Engineer: The target is an aldehyde ferredoxin oxidoreductase C-terminal domain-containing protein.

Target sequence: MTGDETTQASLDLAAERIFTLHRAYTVKLMQNNDMRNAHDLICSWVFDKDPKIPVFSEGTDKMDRDDMRESLTLFYEEMGWHPELGCPTRETLNRLGLEDVADDLAAQNLLPA

Starting minibinder: SLRRRLRRYPEMGGFTAQLIEYLKENGDMDDPEVRQHIKNLEIDYRQGQPGVGFLAIAVRAEEAAAAQ

A model of the two together, with the target as the first chain:
């Protein structure tokens, strides 16, 4: 039995690994590593017309499309994914024990430099 | 950290399903952008993944609210 802090770190790593694995699978499914533009953008209706999602109207400032783009970039950077594409990198896949996934993406010309 | 928050979103599939339902019920279904957003979330749902765009904004909004 591992210690509590070691167990929590293992759970965090496992969550990150699974999340990144699923992202890689979606890149393969779509055959497109530009996930920012092909998959991750929120439709304009949410920014322009939706009266109800509190996350866009909480506090004193409403988030806009530029905030959205920045939020995506920061999210990709925190996950170790390509900051423009949102596709996992070889470095990140290797760190997470997913080197076979990195090789597979590279074989399909989907792995960013 | 975001990694710890990923662990704390245990209903990631449920969250994605709720967002799909929200858009279908409230969004302009005649708008092809809305329909495409729903299709993208349905891909995420099949993978057990939250919608990354909405998750990124929601995490940022939660941090801003907590700082109040």
């Amino acid at each position: 039995m591992t210690g509590d802090e070691t167990t929590q770190a293992s759970l965090d790593l496992a969550a990150e690994r699974i999340f990144t694995l699923h992202r890689a699978y979606t890149v393969k499914l779509m055959q497109n590593n530009d996930m920012r533009n092909a998959h991750d953008l929120i439709c304009s209706w949410v920014f322009d017309k939706d009266p109800k999602i509190p996350v866009f109207s909480e506090g004193t400032d409403k988030m806009d499309r530029d905030d959205m783009r920045e939020s995506l970039t920061l999210f990709y950077e925190e996950m170790g994914w390509h900051p423009e594409l949102g596709c996992p990198t070889r470095e990140t896949l290797n760190r997470l024990g997913l080197e076979d996934v990195a090789d597979d993406l590279a074989a399909q010309n989907l792995l960013p430099a | 950290s975001l990694r710890r928050r990923l662990r704390r979103y245990p209903e990631m599939g449920g969250f994605t399903a709720q967002l799909i339902e929200y858009l279908k019920e409230n969004g302009d279904m005649d708008d092809p952008e809305v329909r495409q957003h729903i299709k993208n979330l349905e891909i995420d749902y099949r993978q057990g993944q939250p919608g990354v765009g909405f998750l990124a904004i929601a995490v940022r909004a939660e941090e801003a609210a907590a700082a109040q």

Analyst: All structures and binding changes here are computed predictions, not measurements.

Engineer: What does Leu6→Trp/Tyr22→Lys do, in the binder's first and second helices?

Analyst: It is predicted to weaken binding. Leu6 originally rests against target Phe19 and Met79, while Tyr22 meets target Trp45 and Ile53 and hydrogen-bonds to Asp50. The variant cannot be placed reliably, and neither mutation can be blamed alone.

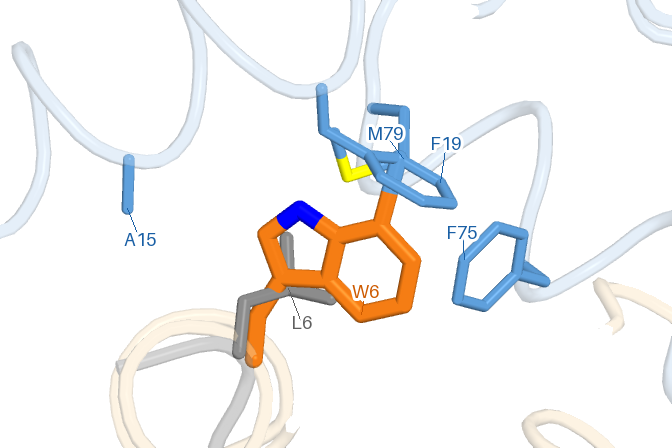
Leu6→Trp near target Phe19 and Met79, with the old side chain gray, the new one orange and target residues blue. Here and below, any dashes link polar atoms that lie close in one sampled model; a bond that most other predictions lack is treated as absent in the text.

Engineer: And Gly51→His, in the loop before the fourth helix?

Analyst: A predicted gain, making this the running best. Glycine has no steady contact, whereas histidine lies against target His39 and Asp40 and hydrogen-bonds to the His39 backbone. It probably fills unused space beside polar partners.

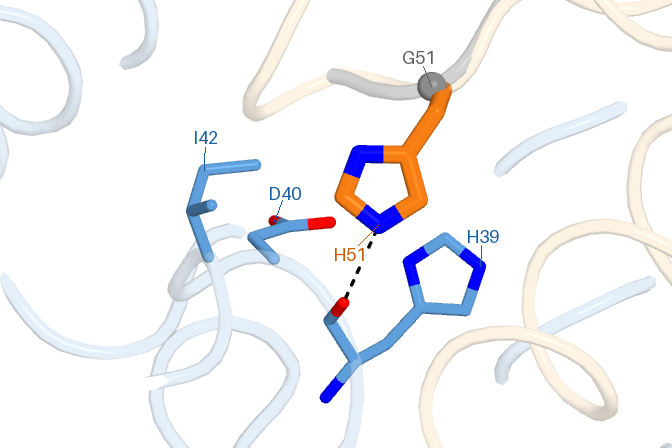
Gly51→His beside target His39, Asp40 and Ile42.

Engineer: What about Tyr22→Thr/Glu33→Asp?

Analyst: Predicted binding is about the same, so neither is kept. Threonine gives up tyrosine's contacts, and the shorter acid in the third helix loses the hydrogen bonds to target Ser44. The contacts don't explain why this is tolerated.

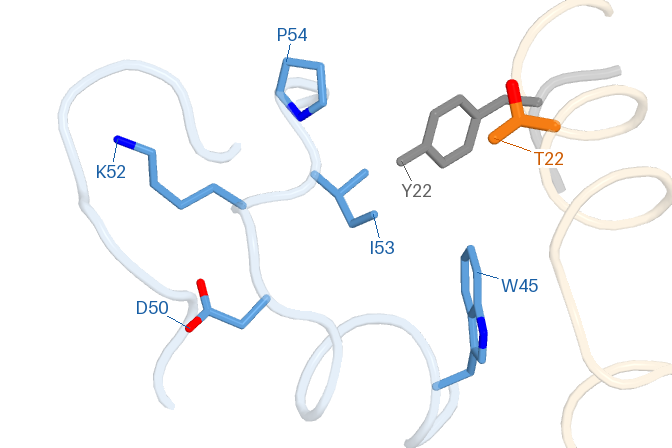
Tyr22→Thr near target Trp45, Asp50 and Ile53.

Engineer: How does Pro10→Arg/Gln49→Met fare?

Analyst: The pair is predicted to strengthen binding, and both carry forward. In the first helix, Arg10 reaches target Ile18 and Phe19, where proline had no steady partner. In the loop, Met49 keeps glutamine's contacts with target Phe19 and His22. Either could improve nonpolar packing around Phe19.

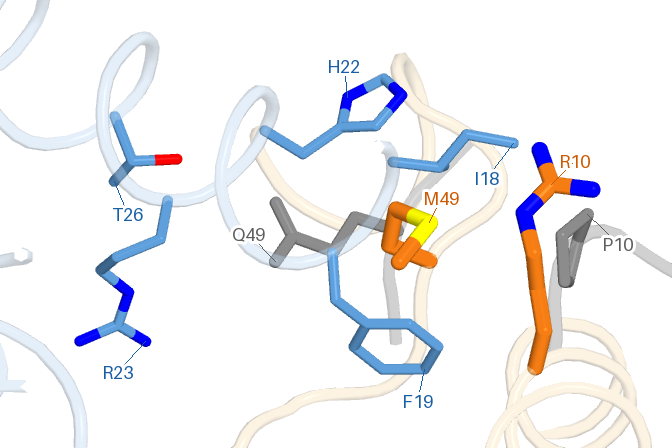
Pro10→Arg/Gln49→Met around target Ile18, Phe19 and His22.

Engineer: What happens with Val52→Pro, in the fourth helix?

Analyst: It gives a predicted loss. Valine touches target Arg23, Asp40 and Phe75; proline keeps Asp40 but trades the others for His39. Its constrained ring may fit this site less well.

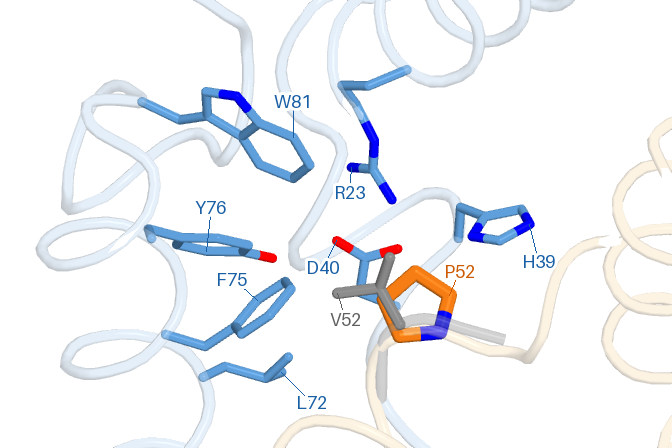
Val52→Pro among target Arg23, His39, Asp40 and Phe75.

Engineer: And Arg10→Glu/Glu33→Leu?

Analyst: Together they are predicted to weaken binding. Glu10 only grazes target Phe19, and leucine cannot reproduce Glu33's hydrogen bonds to target Ser44. Packing on target Trp45 also diminishes, so the cause isn't isolated.

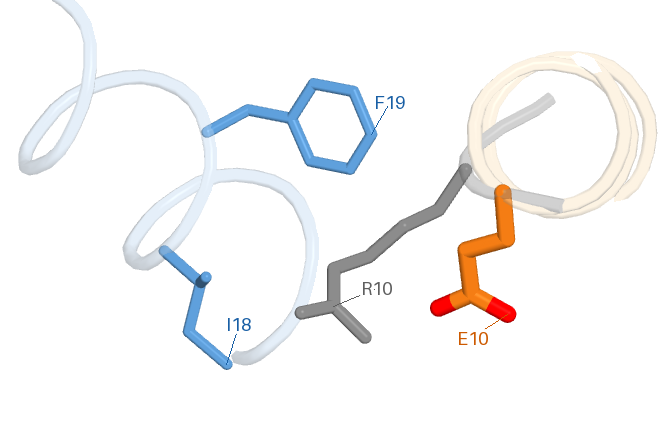
Arg10→Glu beside target Ile18 and Phe19.

Engineer: What about Leu19→Glu, in the second helix?

Analyst: There is little predicted change, and leucine stays. Its contact with target Ile53 gives way to a negative charge near target Asp50. New packing elsewhere, including binder Leu23 on target Val46, may offset the repulsion.

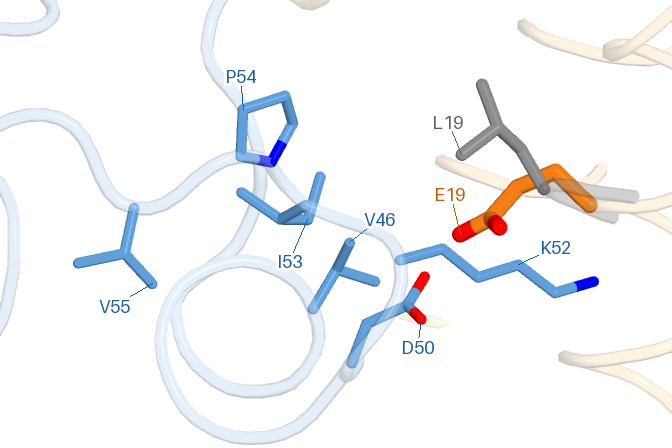
Leu19→Glu near target Val46, Asp50 and Ile53.

Engineer: How about Phe54→Lys/Arg60→Leu, both in the fourth helix?

Analyst: That brings a large predicted loss. Phe54 nestles against target Ile42, Ile53, Phe56 and Met63, while lysine merely brushes Val55 and Glu58. Leu60 touches target Ser71 and Leu74 but forfeits arginine's salt bridges to Asp67 and Glu70. Losing hydrophobic cover and losing charge pairing could both matter.

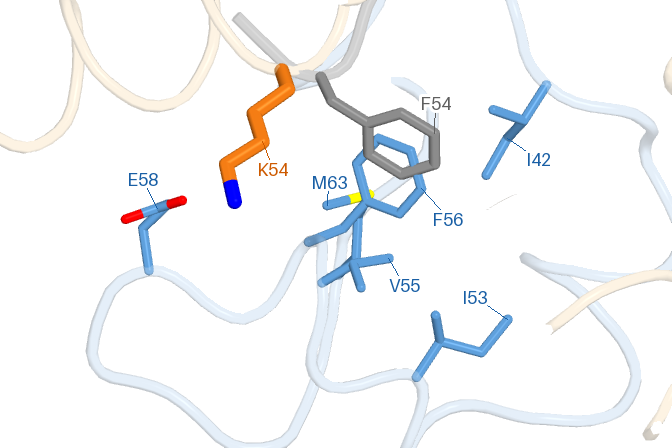
Phe54→Lys among target Ile42, Val55, Phe56 and Glu58.

Engineer: What does Val52→Leu do?

Analyst: It is predicted to weaken binding. Leucine retains target Asp40 and Phe75 and exchanges Arg23 for Trp81, while the binder's first helix loses some packing. The extra bulk may disturb how the binder sits.

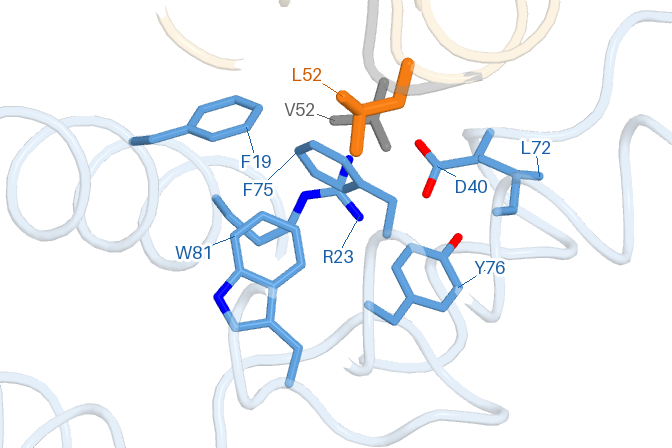
Val52→Leu near target Arg23, Asp40, Phe75 and Trp81.

Engineer: And Val52→Trp?

Analyst: Also a predicted loss. Tryptophan reaches target Phe19, Tyr76, Met79 and Trp81 but abandons valine's partners. Fit seems to matter more here than added hydrophobic surface.

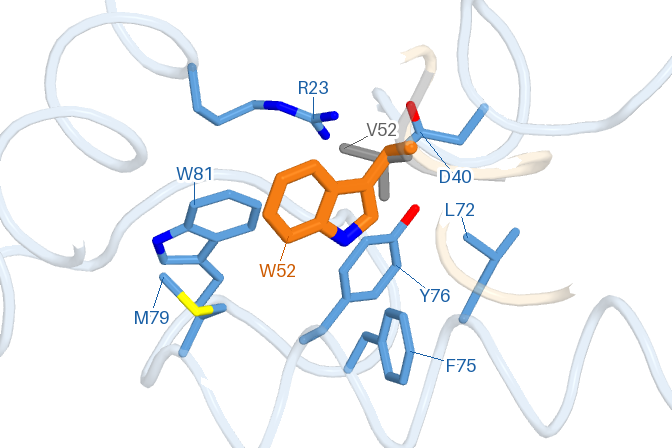
Val52→Trp among target Tyr76, Met79 and Trp81.

Engineer: What about Asp44→His, in the third helix?

Analyst: The predicted loss is large. Aspartate hydrogen-bonds to target His39, and the variant has no dependable bound arrangement. This suggests that a small acidic acceptor suits His39, though histidine's own contacts are unknown.

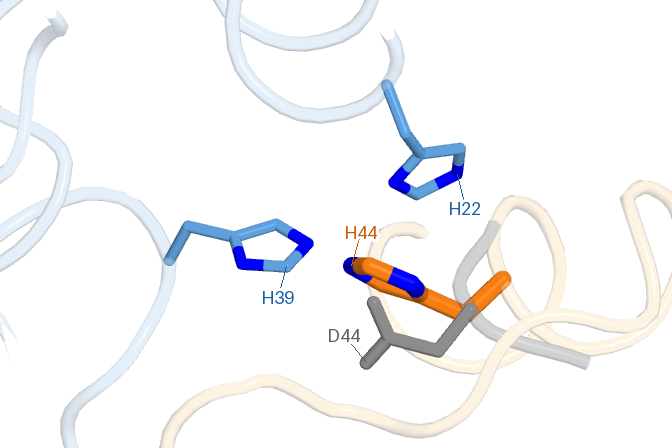
Asp44→His beside target His22 and His39.

Engineer: How does Phe54→Tyr fare?

Analyst: It is predicted to strengthen binding and joins the running best. Tyrosine keeps an aromatic ring against target Ile42 and Phe56, while the Ile53 and Met63 contacts drop away. Its hydroxyl shows no new hydrogen bond to the target, so the contacts leave the gain unexplained.

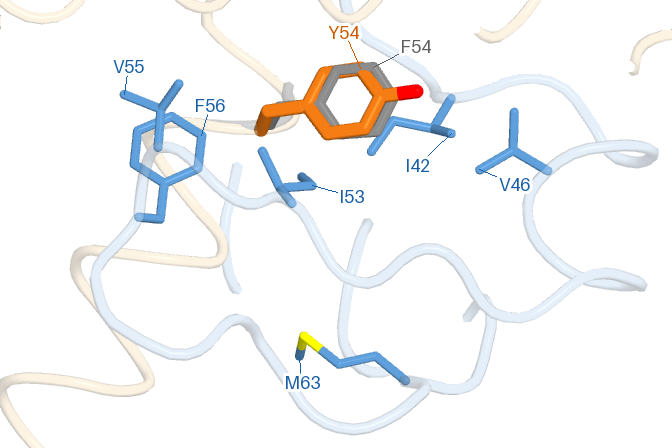
Phe54→Tyr near target Ile42, Ile53, Phe56 and Met63.

Engineer: With Tyr54 in place, what does Val52→Pro do?

Analyst: Again, a predicted loss. Proline holds target Asp40 and Phe75 this time but still loses Arg23, and binder Arg3 loses contacts with target Glu16 and Glu78. Retaining Phe75 apparently isn't enough.

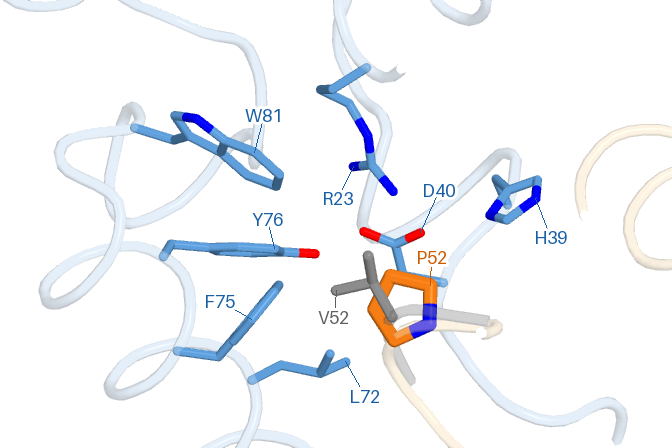
Val52→Pro beside target Arg23, Asp40 and Phe75.

Engineer: And Phe15→Asp, in the loop after the first helix?

Analyst: This is a predicted gain, and it carries forward. Phenylalanine touches target Val55, whereas aspartate has no steady partner. Meanwhile, binder Leu2 shifts onto target Phe19, and binder Arg3 hydrogen-bonds to target Gln8. The benefit may be indirect, through repositioning of the first helix.

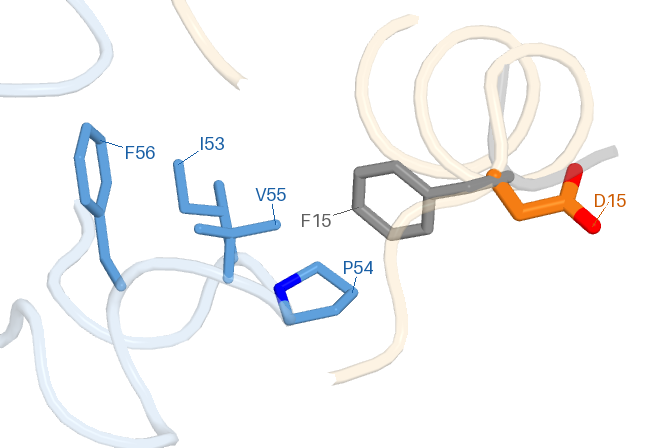
Phe15→Asp near target Ile53, Val55 and Phe56.

Engineer: What happens with Val52→Gln?

Analyst: It is predicted to weaken binding greatly. Glutamine keeps target Asp40 and Phe75 but loses Phe19 and Arg23. A longer, polar side chain probably fits poorly and is costly to bury beside aromatic rings.

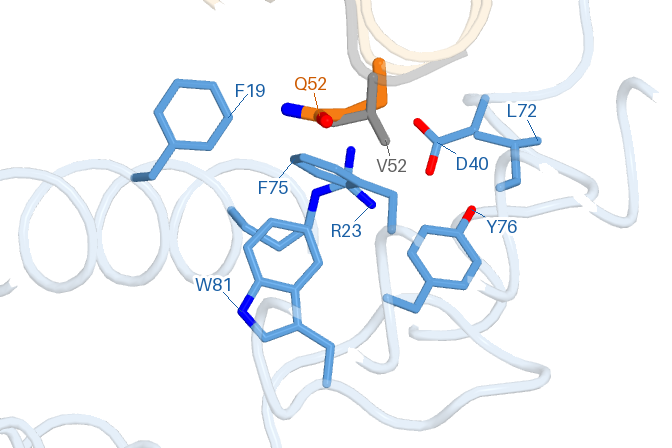
Val52→Gln among target Phe19, Arg23, Asp40 and Phe75.

Engineer: How about Asn40→Asp, in the third helix?

Analyst: The result is a predicted loss. Contacts with target His39 survive, but the hydrogen bond to the target's Ala38 backbone disappears. Asparagine's amide can donate to a backbone carbonyl and aspartate's carboxylate cannot, which plausibly explains the difference.

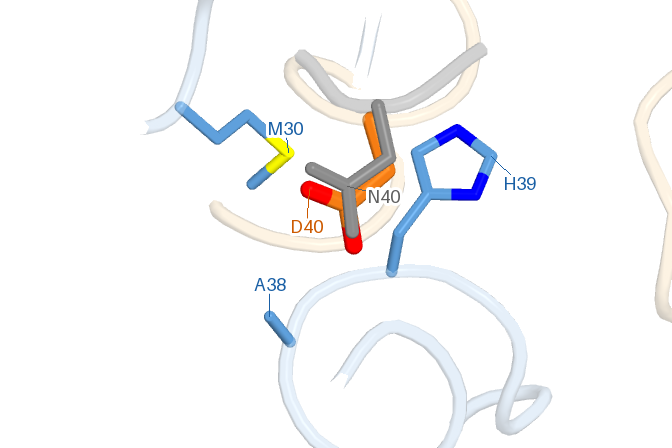
Asn40→Asp beside target Met30, Ala38 and His39.

Engineer: And Leu6→Thr?

Analyst: That is predicted to weaken binding. Leucine now only skims target Phe19, and threonine has no steady contact, so the interface explains little. Threonine's lower helix propensity might contribute.

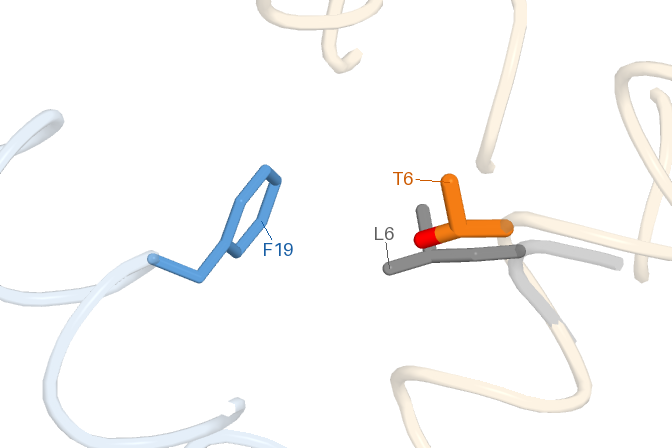
Leu6→Thr near target Phe19.

Engineer: What does Tyr22→His do?

Analyst: It produces a predicted loss. Histidine keeps the hydrogen bond to target Asp50 but lies against Asp50 and Ile53 instead of Trp45. Losing Trp45 is an incomplete explanation, since Tyr22→Thr/Glu33→Asp also removes that contact with little predicted change.

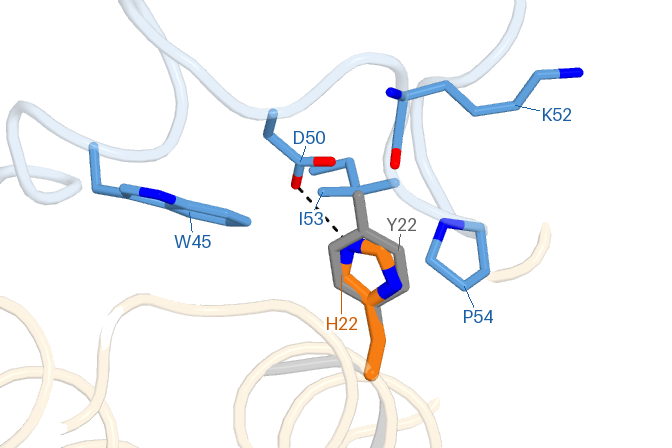
Tyr22→His among target Trp45, Asp50 and Ile53.

Engineer: Which design is best overall?

Analyst: The one carrying Pro10→Arg/Phe15→Asp/Gln49→Met/Gly51→His/Phe54→Tyr. It shows a large predicted gain over the start, with a confidently modelled interface.

Its sequence: SLRRRLRRYREMGGDTAQLIEYLKENGDMDDPEVRQHIKNLEIDYRQGMPHVGYLAIAVRAEEAAAAQ

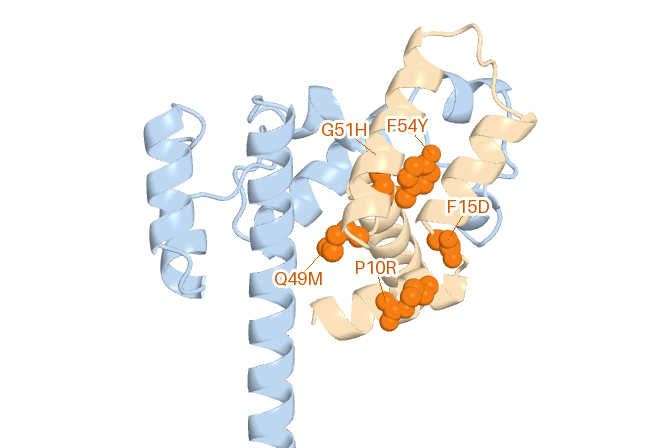
The final complex, with the target pale blue, the binder pale orange and side chains that differ from the start as orange spheres.

Engineer: What does this target want from a binder?

Analyst: Around target Ala38 and His39, the predictions favor specific hydrogen-bond partners on the binder: an amide at 40, aspartate at 44 and histidine at 51. Near target Phe19 and Phe75, they favor compact valine at binder position 52, within a nonpolar surface that includes Met49, Leu55 and Ala56. Binder position 54 suits an aromatic ring, preferably tyrosine, against target Ile42, while binder Arg60 pairs with target Asp67 and Glu70. Support for Arg10, Met49 and Arg60 comes only from paired mutations.

The predictions also favor binder Leu6, Asp15 and Tyr22, for less clear reasons. They argue against proline, extra bulk or glutamine at 52, aspartate at 40, histidine at 44, and removing the ring at 54 together with the positive charge at 60.